# Editing an antibody Fv against a DUF4031 domain-containing protein

Target, a DUF4031 domain-containing protein from Pseudomonadota: MTVYVDRPRWRLGRMVMCHMAADSIPELHAMAEALGVRRWFQDKPGRPHYDISKATRARAVALGAREVSSRALIEALQRANK

Starting Fv: VH: EVQLVQSGAEVKKPGESLKISCKGSGYTFTKYWFGWVRQMPGKGLEWMGMIFPGDSYTRYSPSFQGQVTISADKSITTAYLQWSSLKASDTAMYYCARFDNRDGINAFAPWGQGTLVTVSS VL: DIVMTQTPLSSPVTLGQPASISCRSSQSLQGSNGNNDLSWLQQRPGQPPRLLIYKGSNRYSGVPDRFSGSGAGTDFTLKISRVEAEDVGVYYCMQTLLLPPTFGGGTKVEIK

Computed backbone of the complex, before any changes:
Amino acid sequence: MTVYVDRPRWRLGRMVMCHMAADSIPELHAMAEALGVRRWFQDKPGRPHYDISKATRARAVALGAREVSSRALIEALQRANK
Amino acid sequence: EVQLVQSGAEVKKPGESLKISCKGSGYTFTKYWFGWVRQMPGKGLEWMGMIFPGDSYTRYSPSFQGQVTISADKSITTAYLQWSSLKASDTAMYYCARFDNRDGINAFAPWGQGTLVTVSS
Amino acid sequence: DIVMTQTPLSSPVTLGQPASISCRSSQSLQGSNGNNDLSWLQQRPGQPPRLLIYKGSNRYSGVPDRFSGSGAGTDFTLKISRVEAEDVGVYYCMQTLLLPPTFGGGTKVEIK
Repeated sequence: MTVYVDRPRWRLGRMVMCHMAADSIPELHAMAEALGVRRWFQDKPGRPHYDISKATRARAVALGAREVSSRALIEALQRANK
Repeated sequence: EVQLVQSGAEVKKPGESLKISCKGSGYTFTKYWFGWVRQMPGKGLEWMGMIFPGDSYTRYSPSFQGQVTISADKSITTAYLQWSSLKASDTAMYYCARFDNRDGINAFAPWGQGTLVTVSS
Repeated sequence: DIVMTQTPLSSPVTLGQPASISCRSSQSLQGSNGNNDLSWLQQRPGQPPRLLIYKGSNRYSGVPDRFSGSGAGTDFTLKISRVEAEDVGVYYCMQTLLLPPTFGGGTKVEIK
């Protein structure tokens, strides 16, 4: 599994959110499907990711997503766009 | 050291309800997905669904959606599989298994010993 | 759903001789990092499944070294270098890349 999540540190209402990205869009969407996450997809500008809650993040990690810093997540997104 | 221990064999009649259990020990129950697998007599393995006990979020196989309920009680590290109304076709062996995600393993281990459910008139 | 196809359905083997089991998936199980989410399970008669191999080729803890996995993408092989009596049972491949996780139909290993 080549899916990454960063730290939950920004808020959407009462939820604390983080970013979920992957080395490929198919892997990203497969994880999102497993987590039931459809509404939070972002693709700005060529940096596809999902915004996910803290609870969803825990489930992603338990499915093999790697916990990374926000810096490492951005670097992974840059590598995937190449 | 990680163990999954299932409840004992059941003999039931069509229309009866049933709840079978699988108790996990030797690991942090709330941090791993927990799955149920059916094996009909003489047949292969079928994934029924899984639960994340940390928040009780559940995913079902389309073949089992609406047919069974998967739940967990994290205070006693136990997952459940239940039917509201059993059919003869529910006769099978039922296994629980933990999804081991450590170091990219991404496989089910360990497995419980199985619970044989027999549904007959 | 990812379809998993195992061959052969039955593999009668003389004690001490090798056995080889093939598993093919309807789509690649390989992620962009090169890892394959393919595992092999052993089910001895009257027993639950037991994990043997994960990531296509890695032996799980406690699994004898006579078991080996190989392959990538859509084509995987489990080998038993020298079959012992305790190896009798049904072997399944399983993919855990996509929901729902799916199993191969099983290969029965038996002593002839």

The site was largely helical. The antibody's heavy-chain loops met target E33 to L35 and A58 to L63, while its light-chain loops reached target T2, E27 and A34. Residues are numbered sequentially along each chain, not by an antibody scheme.

All structures, and the effect of every edit, came from computational prediction rather than measurement. Each mutant was built from and compared with the working design, the best so far, initially the starting Fv.

## Heavy-chain W33E/F52W

Heavy-chain W33 hydrogen-bonded to the backbone of target R59 and lay against R59, A62 and L63. Heavy-chain F52 touched target A58, R59 and A62. The double mutant scored far below the working design and had no reliable pose. Burying a charge or crowding the helix could have been responsible.

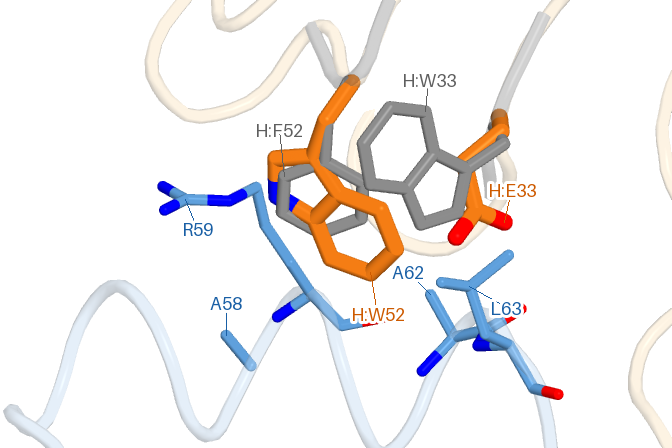
Heavy-chain W33E/F52W overlaid on the earlier pose, with old side chains gray, new ones orange and target A58, R59, A62 and L63 blue. These views use one predicted model apiece and draw its polar contacts as dashes; the text follows the consensus of the predictions, so the two can differ.

## Light-chain G31E

Light-chain G31, in CDR-L1, only grazed target E27. Glutamate here was predicted to diminish binding. The mutant could not be placed with confidence, but repulsion from target E27 was a plausible cause.

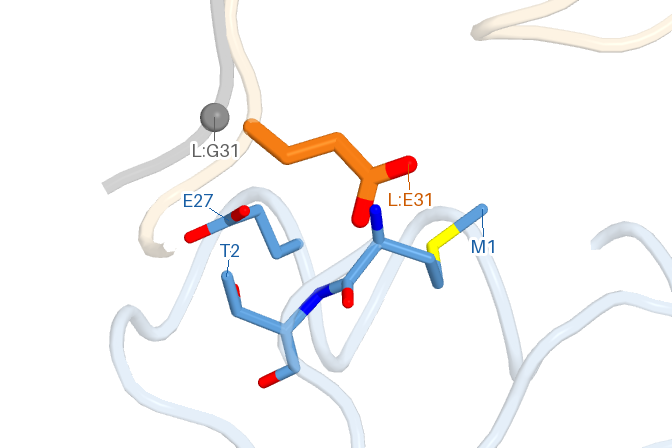
Light-chain G31E overlaid on the earlier pose, near target M1, T2 and E27.

## Heavy-chain R59P/light-chain S32R

Heavy-chain R59 formed a salt bridge with target E33 and hydrogen bonds to the E33 and A34 backbone. Light-chain S32 hydrogen-bonded to target E27 through both backbone and side chain. Predicted binding fell sharply, and no dependable pose emerged. Either edit may have broken a polar anchor.

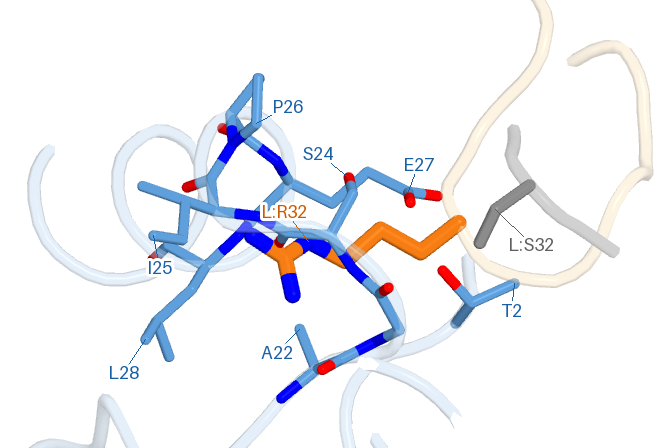
Light-chain S32R overlaid on the earlier pose, near target D23, S24 and E27.

## Light-chain G31R

Arginine replaced the light-chain glycine that skimmed target E27. This mutant scored far above the working design and took its place. Light-chain R31 rested against target M1 and T2 and hydrogen-bonded to T2. Its reach toward the target's N terminus, and its positive charge near E27, probably helped.

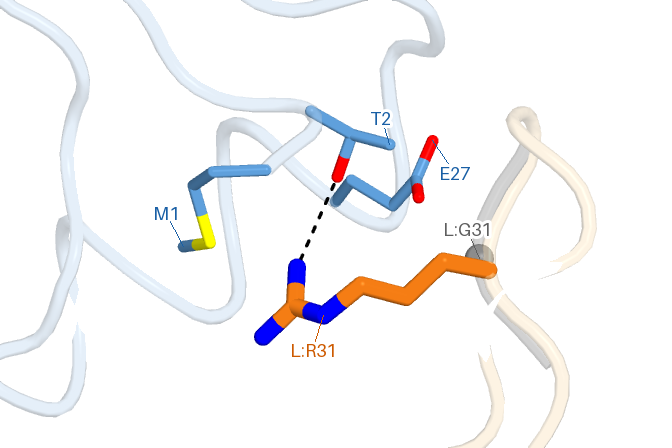
Light-chain G31R with target M1, T2 and E27.

## Heavy-chain D55E/light-chain S32P

Heavy-chain D55 made a salt bridge with target R59, and light-chain S32 held target E27. Together the edits were predicted to diminish binding greatly, leaving the pose uncertain. Proline has neither a backbone NH nor a hydroxyl to donate, and glutamate may have misplaced the bridge, but their effects were not separated.

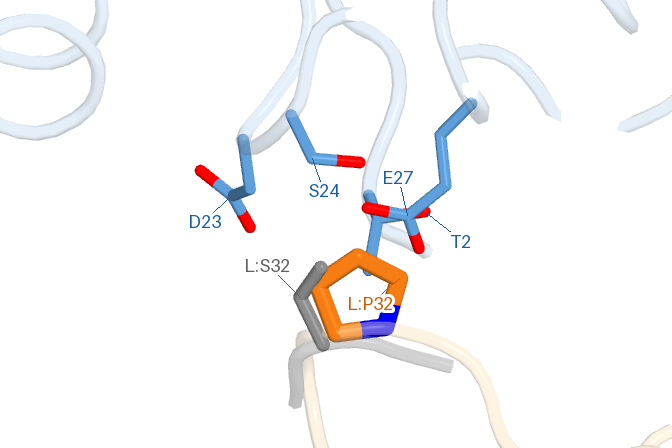
Light-chain S32P overlaid on the earlier pose, near target D23, S24 and E27.

## Heavy-chain Y57V

In CDR-H2, heavy-chain Y57 leaned on target L35 and R59 and hydrogen-bonded to the L35 backbone. Valine scored far below the working design. It touched only target R59, and the salt bridge from heavy-chain R59 to target E33 also disappeared. Valine was probably too short to span the two target segments.

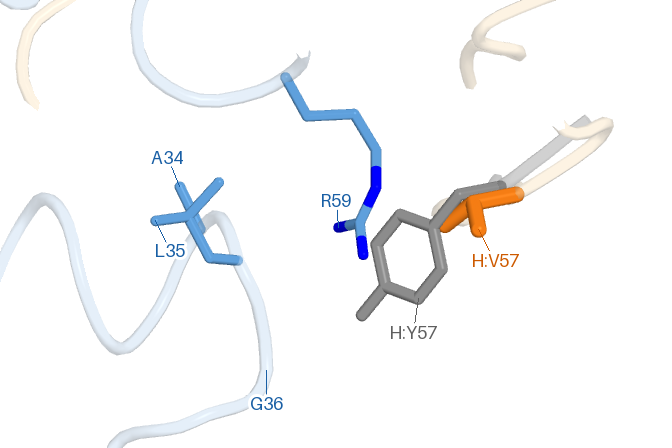
Heavy-chain Y57V with target A34, L35, G36 and R59.

## Light-chain S32N

Asparagine replaced the light-chain serine that hydrogen-bonded to target E27. A large loss of binding was predicted. Light-chain N32 kept the backbone bond and still touched E27, but the side-chain bond was gone. The short hydroxyl apparently met this carboxylate in a geometry that the amide could not copy.

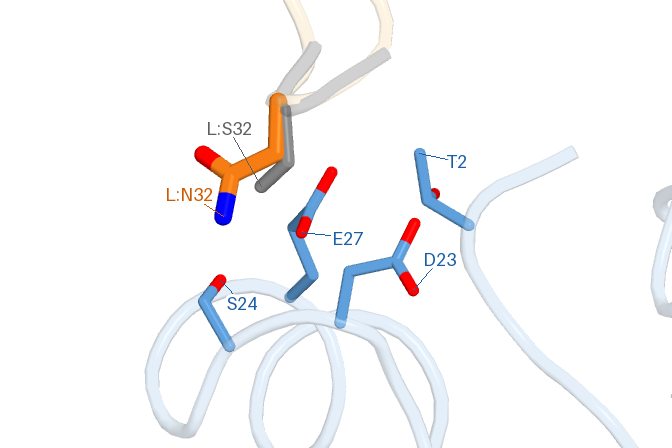
Light-chain S32N with target T2, D23, S24 and E27.

## Heavy-chain W33V

Heavy-chain W33, in CDR-H1, covered target R59, A62 and L63. With valine there, the mutant scored about level with the working design and was not kept. Valine retained target A62 and L63 but lost R59. New contacts may have compensated: heavy-chain M50 reached target L63, and heavy-chain Y57 hydrogen-bonded to the target A34 backbone.

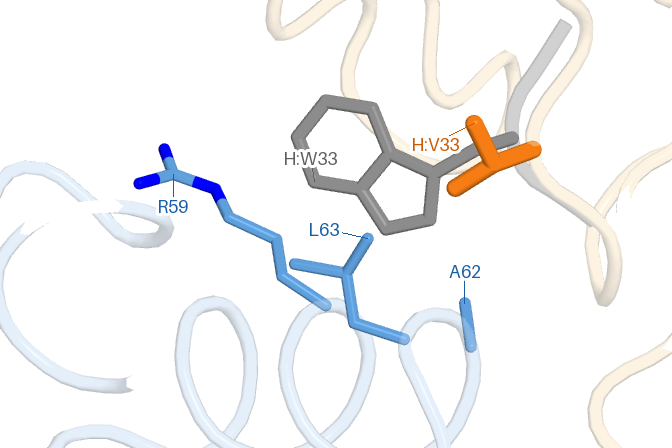
Heavy-chain W33V with target R59, A62 and L63.

## Heavy-chain Y57F/N101W

Heavy-chain Y57 hydrogen-bonded to the target L35 backbone. Heavy-chain N101, in CDR-H3, did likewise with target V61 and touched A62. The pair of edits was predicted to boost binding, and both were carried forward.

Both hydrogen bonds vanished, but heavy-chain F57 still spanned target L35 and R59, and heavy-chain W101 spread across target V61, A62 and L63. Nonpolar contact may have outweighed the lost bonds, though neither edit could be credited alone.

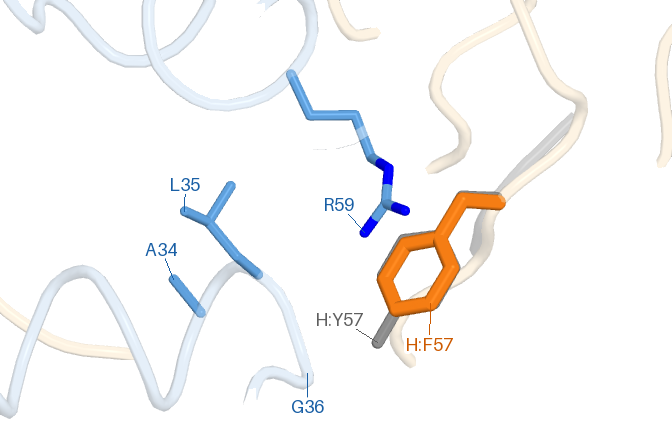
Heavy-chain Y57F with target A34, L35, G36 and R59.

## Heavy-chain W101I/light-chain S32N

Heavy-chain W101 lay over target V61 to L63, while light-chain S32 bonded to target E27. The mutant scored far below the working design.

Heavy-chain I101 touched target A62 to G64, and light-chain N32 exchanged the E27 bonds for contact with target M1. Light-chain R31 and N33 both lost target T2. Since S32N had been costly alone, it could have explained the drop without any harm from isoleucine.

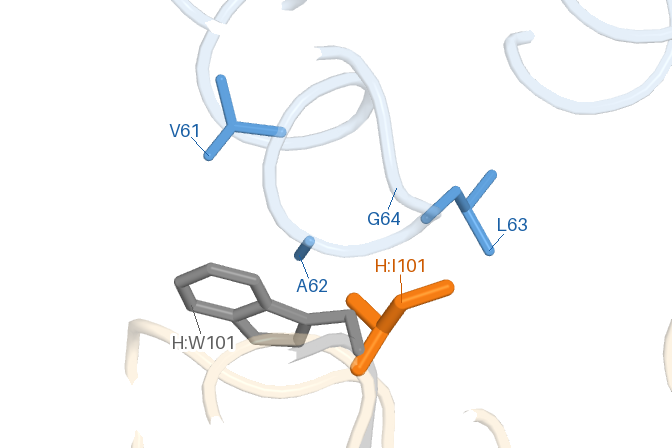
Heavy-chain W101I with target V61, A62, L63 and G64.

## Heavy-chain W101Y

Tyrosine replaced the heavy-chain tryptophan on target V61, A62 and L63. Predicted binding was essentially unchanged, so tryptophan stayed. Tyrosine kept those contacts and added target G64, suggesting that either ring could cover this helix end.

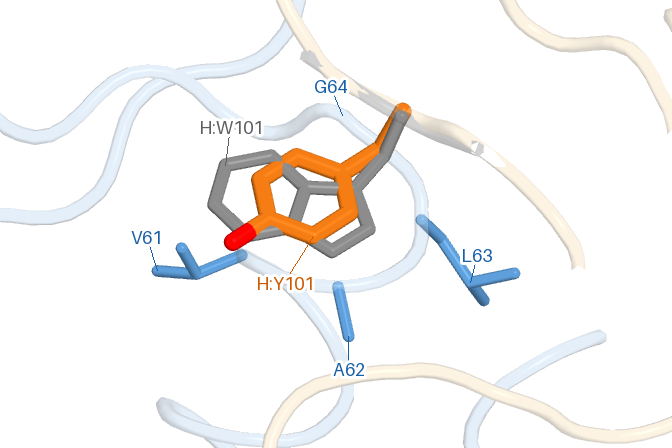
Heavy-chain W101Y with target V61, A62, L63 and G64.

## Light-chain R31N

Light-chain R31 touched and hydrogen-bonded to target T2. Asparagine was predicted to diminish binding substantially. It still touched T2, without the bond. Light-chain S32 gained a hydrogen bond to target D23, while heavy-chain W101 lost target L63. Losing arginine's length and charge was the likely cost.

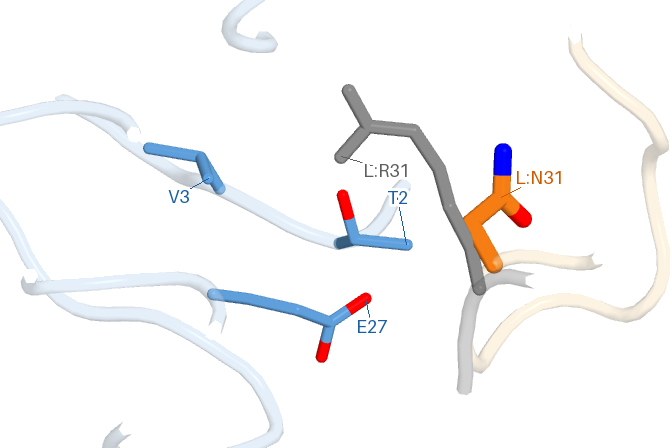
Light-chain R31N with target T2, V3 and E27.

## Heavy-chain W33I

Isoleucine replaced heavy-chain W33, which bonded to the target R59 backbone and covered A62 and L63. The mutant fell far below the working design and yielded no trustworthy pose. No contacts were available to explain why it fared so differently from the similar valine.

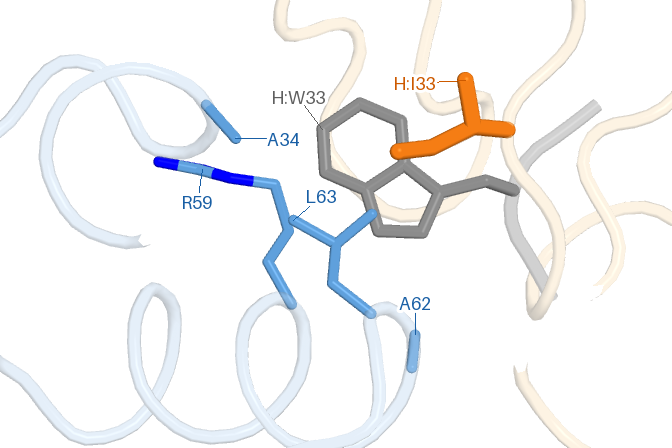
Heavy-chain W33I overlaid on the earlier pose, near target A34, R59, A62 and L63.

## Light-chain R31K

Lysine replaced the light-chain arginine bonded to target T2. It scored on a par with the working design, which kept arginine. Lysine touched T2 without a hydrogen bond, and the salt bridge between heavy-chain R59 and target E33 was also lost. A long, positive side chain therefore seemed to matter more than the T2 bond.

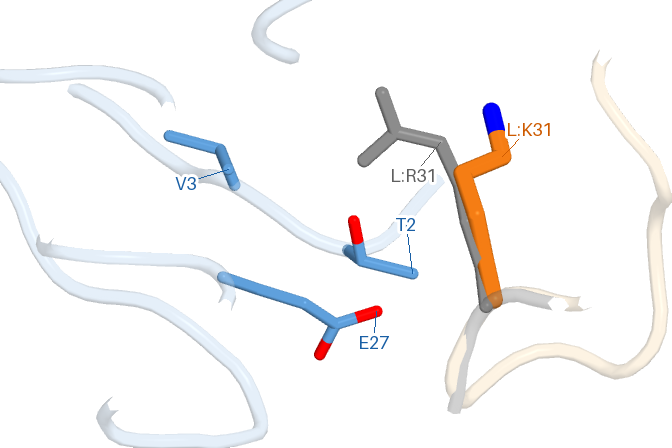
Light-chain R31K with target T2, V3 and E27.

## Light-chain S32I/N35I

Light-chain S32 hydrogen-bonded to target E27, and light-chain N35 just brushed target M1. This mutant scored below the working design. Light-chain I32 kept the backbone bond and sat against target D23 and E27, while light-chain I35 remained peripheral. Trading a hydroxyl for hydrocarbon beside acidic residues probably hurt, although neither edit was isolated.

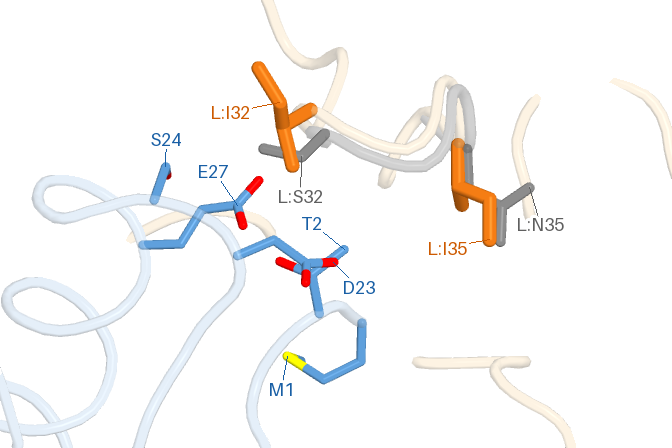
Light-chain S32I/N35I with target M1, D23 and E27.

## Heavy-chain D55E

Heavy-chain D55, in CDR-H2, rested against target R59 in a salt bridge. Lengthening it to glutamate was predicted to diminish binding severely. No pose was convincing, but because the charge was conserved, the result suggested that the carboxylate's placement mattered.

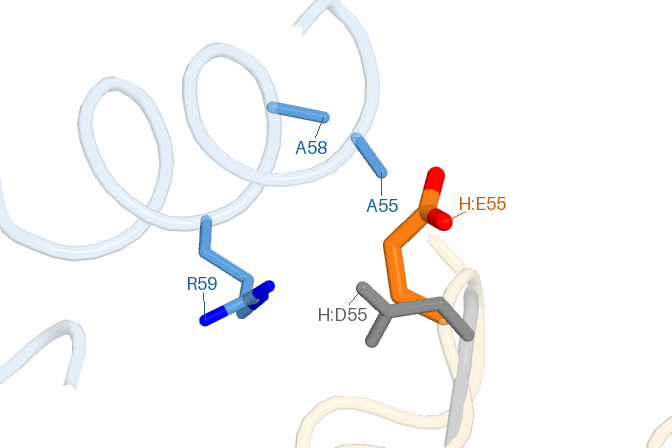
Heavy-chain D55E overlaid on the earlier pose, near target A55, A58 and R59.

## Heavy-chain W101G

This edit removed the heavy-chain ring covering target V61, A62 and L63. The mutant scored above the working design and replaced it. Heavy-chain G101 made a backbone-to-backbone hydrogen bond with target A62, and heavy-chain R102 now touched target V61. Glycine's small size and flexibility probably let the loop itself settle against the helix end.

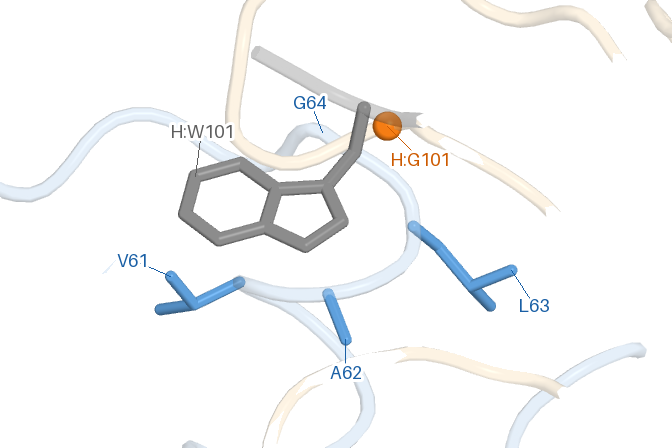
Heavy-chain W101G with target V61, A62, L63 and G64.

## Heavy-chain G101D

Aspartate replaced the heavy-chain glycine bonded to the target A62 backbone. Predicted binding dropped steeply, and glycine stayed. The pose was unresolved, but a carboxylate would plausibly be repelled by the carbonyl oxygens exposed at a helix's C-terminal end.

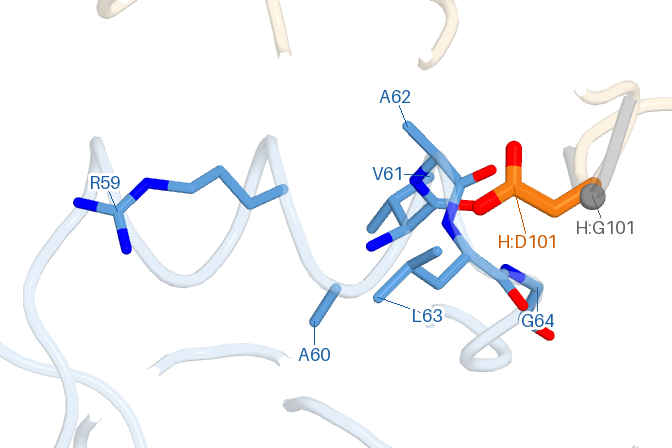
Heavy-chain G101D overlaid on the earlier pose, near target V61, A62, L63 and G64.

## The final design

The best design carried heavy-chain Y57F/N101G and light-chain G31R. It scored far above the starting Fv, with a confidently predicted interface.

Final Fv: VH: EVQLVQSGAEVKKPGESLKISCKGSGYTFTKYWFGWVRQMPGKGLEWMGMIFPGDSFTRYSPSFQGQVTISADKSITTAYLQWSSLKASDTAMYYCARFDGRDGINAFAPWGQGTLVTVSS VL: DIVMTQTPLSSPVTLGQPASISCRSSQSLQRSNGNNDLSWLQQRPGQPPRLLIYKGSNRYSGVPDRFSGSGAGTDFTLKISRVEAEDVGVYYCMQTLLLPPTFGGGTKVEIK

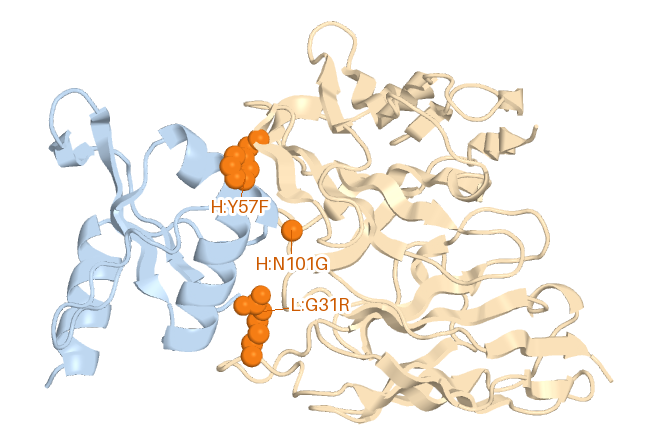
The whole final complex, with the target pale blue, the binder pale orange and side chains that differ from the start as orange spheres.

## What this target wants from a binder

Along target A58 to L63, the predictions favored nonpolar cover, supplied by heavy-chain W33, F52 and F99. Valine was tolerated at heavy-chain 33, but isoleucine was not. Target R59 was best served by the short acid of heavy-chain D55 and by an aromatic ring at heavy-chain 57 that also reached target L35, with no apparent need for a hydroxyl. At heavy-chain 101, glycine and its backbone hydrogen bond ranked highest, with aromatic rings an acceptable alternative.

On the light-chain side, the predictions favored arginine or lysine at position 31, beside target T2, and serine at position 32, bonded to target E27. They argued against acids at light-chain 31 or heavy-chain 101, larger residues at light-chain 32, valine at heavy-chain 57, and even the seemingly conservative glutamate at heavy-chain 55.